# A helical minibinder on the strands of NapD

The binder in this study covered a set of strands, and the loops beside them, on the chaperone NapD from Planctomycetaceae. That surface mixes hydrophobic side chains with charged groups and exposed backbone.

Target sequence: MIASVVVTFENECDEQPVILETLASHPQIEIGHCLPGNSRVPMTIEAENPKELETVTHHLQDHPQVRFVDVVYVHYEDVSEQING

Starting binder, 76 residues: SSIEEKITEIRVFFKSFLEILKKAAKNMTDEEKEKMAKNIMDSLIELFADEDEYEEIKKILYEKSFEKFSDILFNN

Predicted starting complex, target first:
């Protein structure tokens, strides 16, 4: 399953290179276009199931530099793509 | 920030999400793709627009931009 989220940081995204580098290295996370001077960053989270998705989103939400995690869309049918035909 | 700046930011975020999701969407029906694209656009407008700007920004994006970006999902 893939969730599209917008993460709002406490500061502008170009002032937080460490957390963005950490998130970009995460195998389940893809970071979209990061606008300079913006505190909002689009990301996708790939997860095996809803529990794993909740774990990743809660971890993001708990980070001191993260103000909000807003779930924009969740695609559940990705699980069927991972099953061998 | 102006309405124009917000529309520019929404377009960038919308394109970013659709490009990432293009591979996941290739087994989706045209109806599912359109619903996904509308849900993403509506949610982005809610995040970037102030309450009194919402309808104006939505109108502009749906009249001028939405069909072009949704084509990313409907490519042949």
């Amino acid at each position: 399953m893939i969730a599209s989220v917008v993460v709002t940081f406490e500061n502008e995204c170009d002032e937080q290179p460490v957390i963005l580098e950490t998130l970009a290295s995460h195998p389940q996370i893809e970071i979209g276009h990061c606008l300079p001077g913006n505190s909002r960053v689009p990301m996708t989270i790939e997860a095996e199931n809803p529990k794993e998705l909740e774990t990743v989103t809660h971890h993001l939400q708990d980070h001191p530099q993260v103000r909000f995690v807003d779930v924009v869309y969740v695609h559940y049918e990705d699980v069927s793509e991972q099953i061998n035909g | 920030s102006s309405i124009e700046e917000k529309i520019t930011e929404i377009r960038v975020f919308f394109k970013s999400f659709l490009e990432i999701l293009k591979k996941a969407a290739k087994n989706m029906t045209d109806e599912e793709k359109e619903k996904m694209a509308k849900n993403i656009m509506d949610s982005l407008i809610e995040l970037f627009a102030d309450e009194d700007e919402y309808e104006e920004i939505k109108k502009i994006l749906y009249e001028k931009s939405f069909e072009k970006f949704s084509d990313i999902l409907f490519n042949n």

All structures and binding outcomes here were computed, and none was measured. Each mutant was compared with the parent sequence, meaning the best design up to that point.

## The two contact helices

The first mutant combined M36E and L44Y in helix 2, where M36 lay against the target's Y73 and L44 grazed its V6. It was predicted to bind more weakly than the parent sequence. E36 hydrogen-bonded to Y73 and Y44 to the target's S4, but the binder's F17 lost the target's V5, V6 and P42. The new bonds may not have repaid that lost packing.

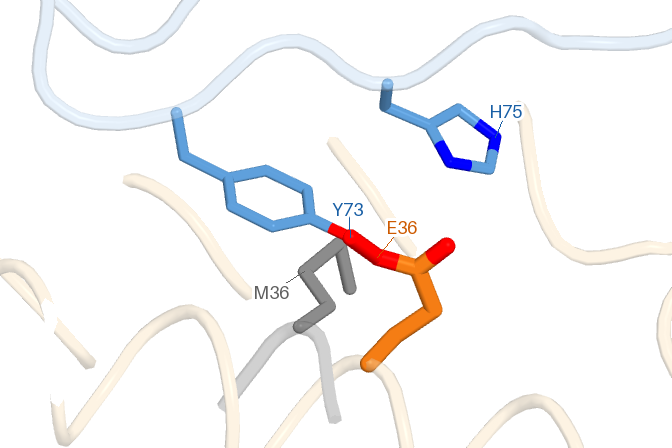
M36E beside the target's Y73 and H75, with the old side chain gray, the new one orange and target residues blue. In every panel, a dashed line is a polar contact in that particular model; a bond that most other predictions lack is treated as absent in the text.

F13Y and S16V changed helix 1, where F13 touched the target's V6, R40, V41 and P42, and S16 hydrogen-bonded to its H33 backbone. Modelled binding was weaker than the parent's. Y13 left V6 and V41 and bonded to N38 and the R40 backbone. V16, lacking a hydroxyl, lost the H33 bond, a plausible cost.

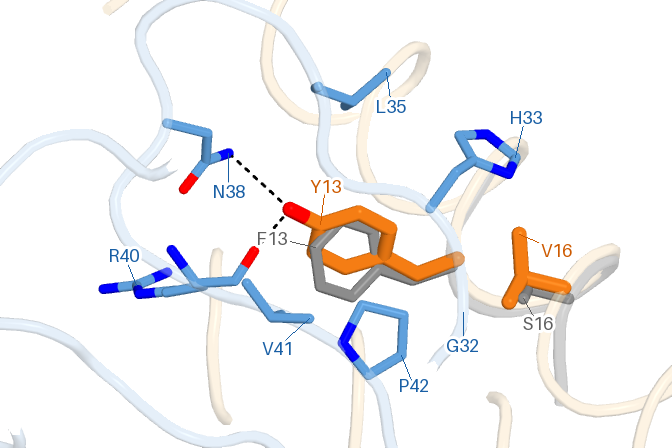
F13Y and S16V near the target's H33, N38, R40 and P42.

F13Y was then paired with E32S, at a binder position without steady target contact. The predicted complex held about as well as before. Y13 again bonded to the R40 backbone, and S32 stayed clear of the target. Tyrosine thus seemed tolerable, which cast suspicion on S16V in the previous mutant.

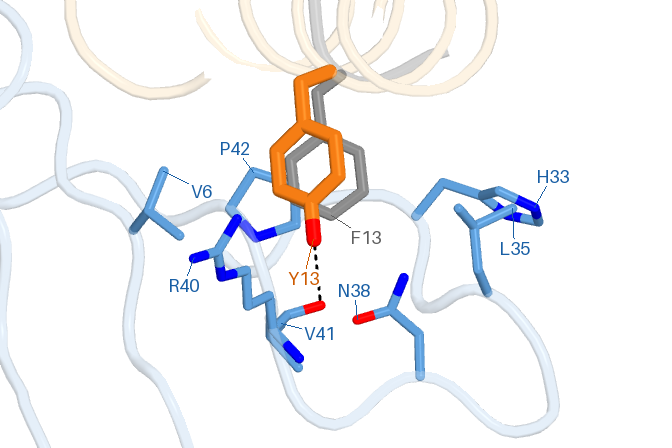
F13Y among the target's V6, L35, R40 and P42.

F17L and L44A altered the phenylalanine covering the target's S4, V5, V6 and P42, and the leucine near V6. In the model, this mutant greatly underperformed the parent sequence. L17 reached only S4 and P42, and A44 made no steady contact. Shrinking both probably left this hydrophobic patch underfilled.

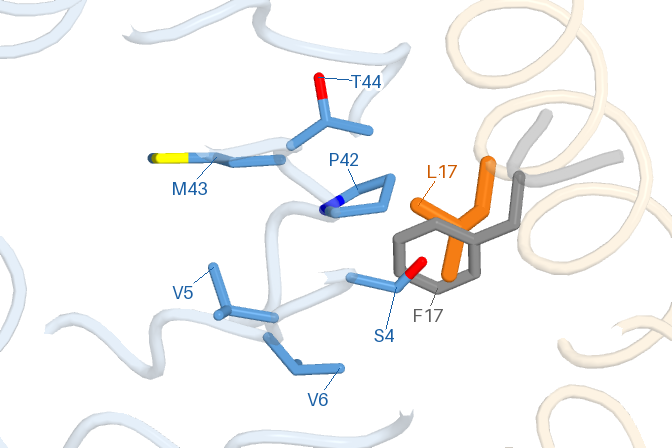
F17L over the target's S4, V5, V6 and P42.

E32H came with L47D, replacing a leucine that met the target's V6 and D70 and bonded to R40 through its backbone. The predicted grip loosened. H32 brushed the target's Y73, while D47 formed a salt bridge with R40 but left V6 and D70. An ion pair was perhaps a poor exchange for covering V6.

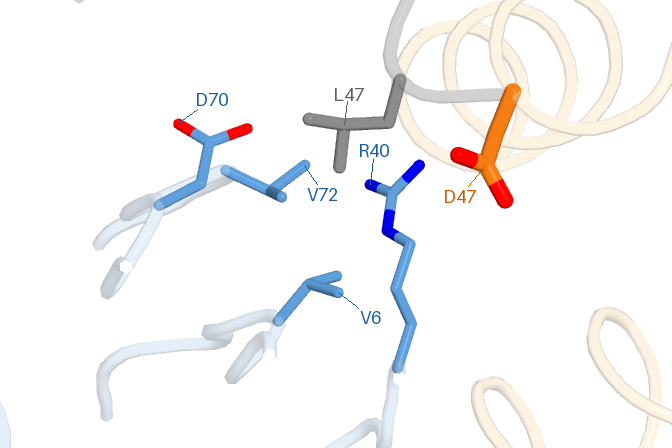
L47D near the target's V6, R40 and D70.

## The Y73 side and the middle of the interface

A24P and N39E replaced an alanine just within reach of the target's I2 and H75, and an asparagine against its Y73. They yielded a binder predicted to grip more firmly, which became the parent sequence. P24 settled against I2, and E39 kept Y73. Proline's nonpolar ring may suit I2, though neither mutation was tested alone.

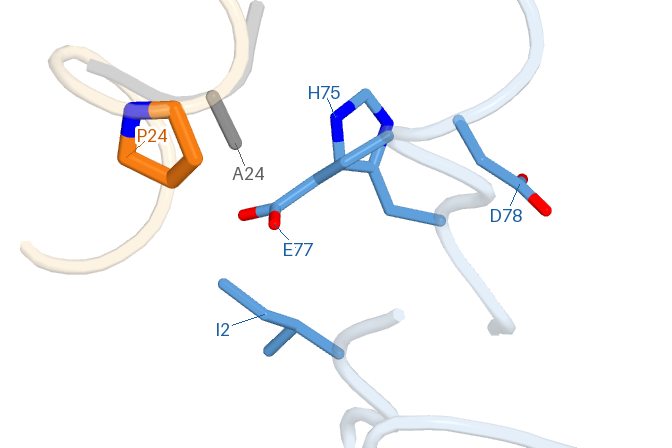
A24P near the target's I2 and H75.

The next mutant carried A25P and I40T. A25 had no steady partner, whereas I40 rested on the target's V72 and Y73. Predicted binding weakened. T40 hydrogen-bonded to the target's S4 but lost Y73, and the binder's P24 left I2. Either the smaller, polar side chain or strain from consecutive prolines could have been responsible.

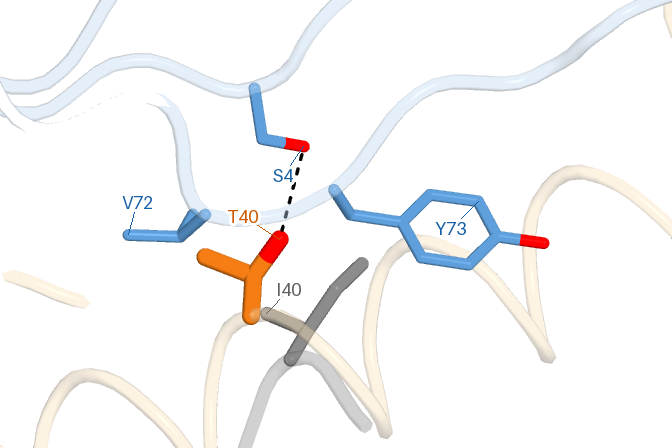
I40T beside the target's S4, V72 and Y73.

F13Y returned with M36I, changing the binder's contacts with the target's V6 patch and Y73. Computed binding was far weaker than the parent's. Y13 bonded to the R40 backbone and lost V6, while I36 still touched Y73. Since F13Y had seemed tolerable in an earlier parent, the branched isoleucine was suspect, although the contacts did not show why.

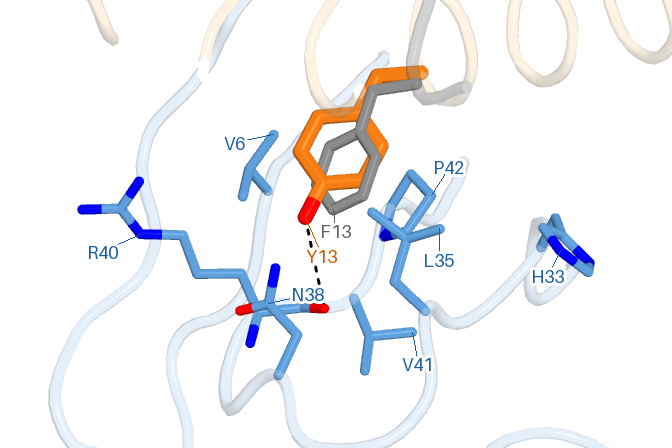
F13Y near the target's V6, R40 and P42.

M28E and S43I replaced a loop methionine against the target's H75 and a serine hydrogen-bonded to its V72 backbone. With these mutations, the modelled complex weakened greatly. The binder adopted a different pose, with E28 salt-bridged to the target's R40 and I43 against T44. Losing both original contacts may have unseated it.

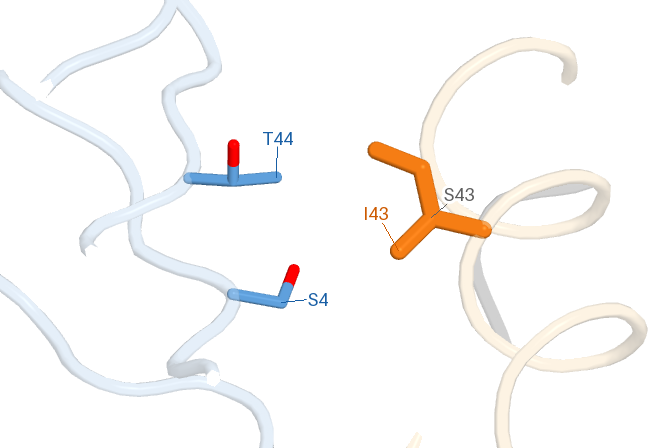
S43I with the target's S4 and T44, the parent binder superimposed on the mutant's pose.

I20M and S43N changed an isoleucine touching the target's E30 and T44, and that same serine. The mutant was predicted to outperform the parent sequence and replaced it. M20 spread across E30, G32, P42, M43 and T44, while N43 preserved the V72 backbone bond. Flexible methionine may have fitted the strands better, but the credit could not be divided.

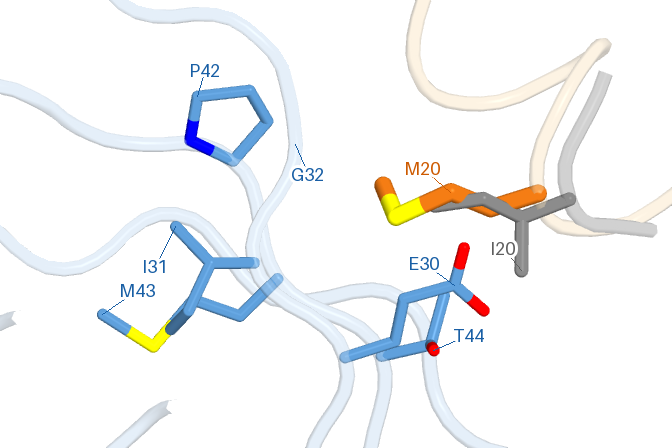
I20M against the target's E30, G32, P42, M43 and T44.

## Around R40 and the central strands

E9K and L47F replaced a glutamate that touched the target's L35 and hydrogen-bonded to N38, and the leucine on V6 and D70. The predicted grip loosened sharply. K9 only skimmed L35 and N38, while F47 added contact with the target's R40. Lysine may have been repelled by that arginine, and the ring may have been too bulky.

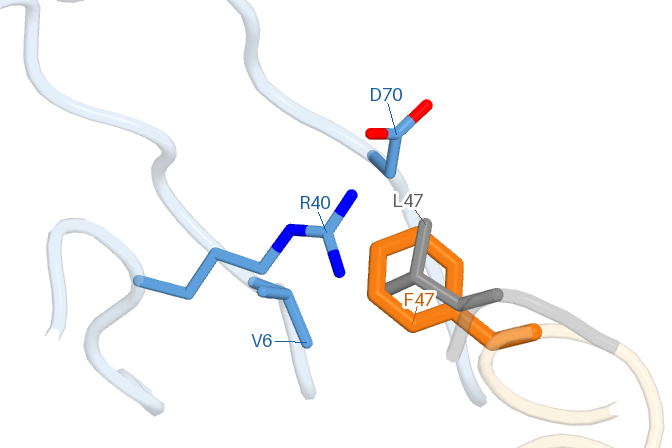
L47F beside the target's V6, R40 and D70.

F17L was tried with L21T, altering residues over the target's S4 to V6 stretch and I2, respectively. The resulting binder was expected to grip less firmly than the parent. L17 again lost V5 and V6, and T21 left I2. Reduced hydrophobic coverage was the likely cost.

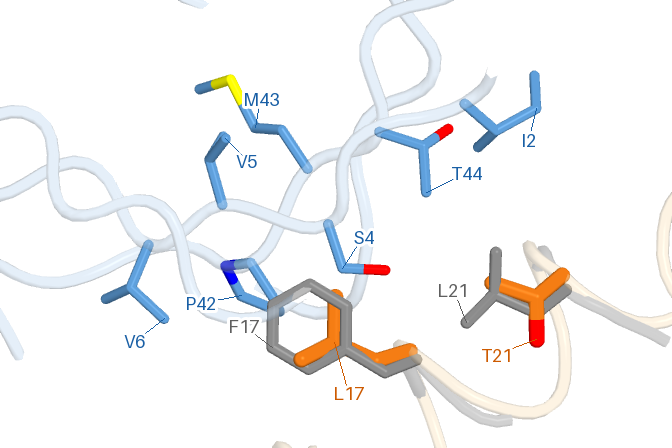
F17L and L21T near the target's I2, S4, V5 and V6.

S16N and N43D changed the residues hydrogen-bonded to the target's backbone at H33 and V72. This mutant was predicted to bind more weakly. N16 kept its bond, but D43 did not, and the binder's V12 lost H33. Aspartate's charged side chain cannot donate a hydrogen bond, which may explain the decline.

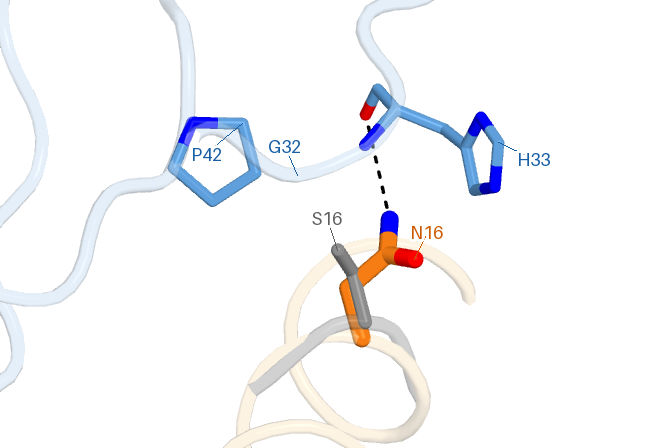
S16N beside the target's G32, H33 and P42.

M20I and N43F replaced the methionine spanning the target's E30 to T44 patch and the asparagine bonded to V72. Modelled binding fell below the parent's. I20 retained the methionine's partners and added I31, while F43 reached V6 and D70 but lost the backbone bond. The binder's E9 also left L35 and N38. Extra packing apparently did not replace those interactions.

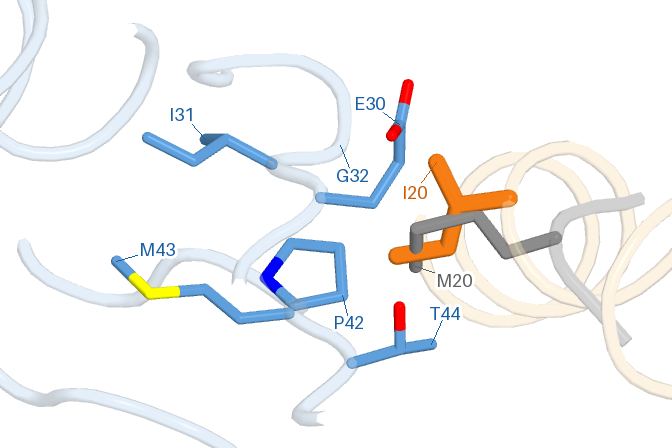
M20I near the target's E30, I31, G32 and T44.

## Along helix 2

E39Y and L47W put aromatic rings at the positions facing the target's Y73 and its V6 and D70. The computed complex became much weaker. Both kept their partners, but the binder's I40 lost the target's V72, and N43 lost its backbone bond there. The added bulk may have pushed helix 2 out of place.

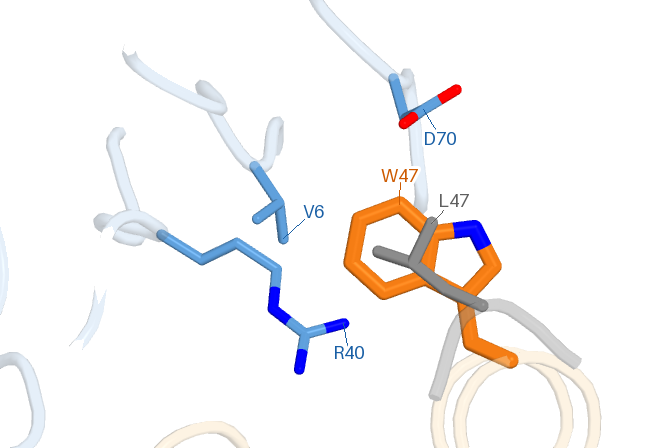
L47W near the target's V6, R40 and D70.

E39I and F48I changed residues lying against the target's Y73 and R40, respectively. This mutant outperformed the parent sequence in the prediction and was carried forward. Both isoleucines kept those partners, and the binder's E9 gained a salt bridge with R40. I39 may have suited the tyrosine ring, or the smaller I48 may have freed R40 to pair with E9.

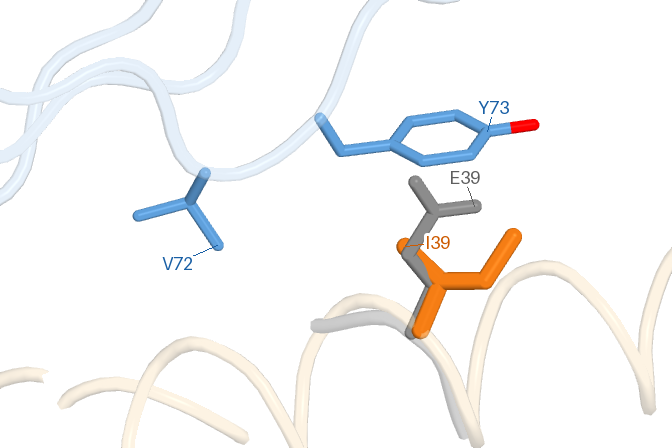
E39I beside the target's V72 and Y73.

A25D and M36F replaced an alanine at the fringe of the target's H75 and the methionine on Y73. The predicted grip loosened greatly. D25 found no steady partner, F36 still touched Y73, and the binder's I48 lost R40. A rigid ring may have fitted less well than methionine, but the contacts left the size of the loss unexplained.

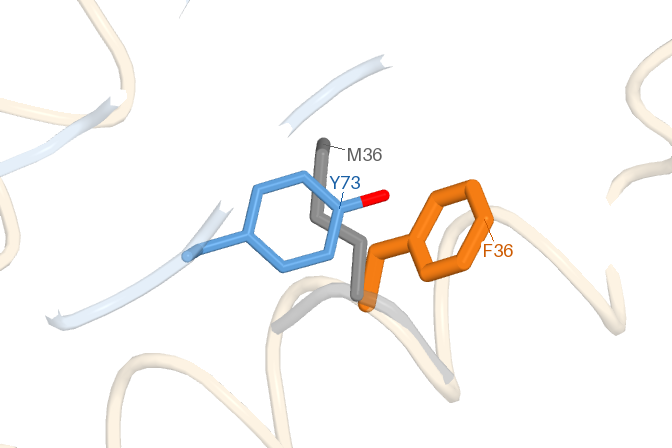
M36F beside the target's Y73.

## What the surface asks of a binder

The best design carried I20M, A24P, N39I (by way of glutamate), S43N and F48I. It was predicted to bind far better than the starting binder, with a confidently modelled interface.

Final binder: SSIEEKITEIRVFFKSFLEMLKKPAKNMTDEEKEKMAKIIMDNLIELIADEDEYEEIKKILYEKSFEKFSDILFNN

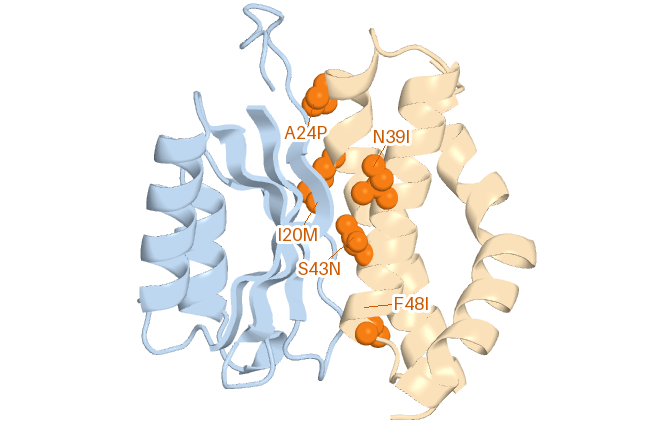
The final complex, with the target pale blue, the binder pale orange and side chains that differ from the start as orange spheres.

Because mutations came in pairs, preferences at single positions remain inferences. The predictions favored a hydrophobic center, with the binder's F13, F17 and L47 covering the target's V6 and its neighbors, and M20 lying across E30 and T44. At the edge, they favored the binder's L21 and P24 near the target's I2, M28 on H75, and M36, I39 and I40 along Y73.

The favored polar contacts were specific: small hydrogen-bond donors at binder positions 16 and 43 for the target's H33 and V72 backbone, and glutamate at 9 for its N38 and R40, with I48 alongside that arginine.

The predictions argued against shrinking F17, putting charge or aromatic bulk at 47, replacing M36, placing lysine at 9, or giving up the V72 backbone bond. New hydrogen bonds and salt bridges generally did not compensate when hydrophobic packing was lost.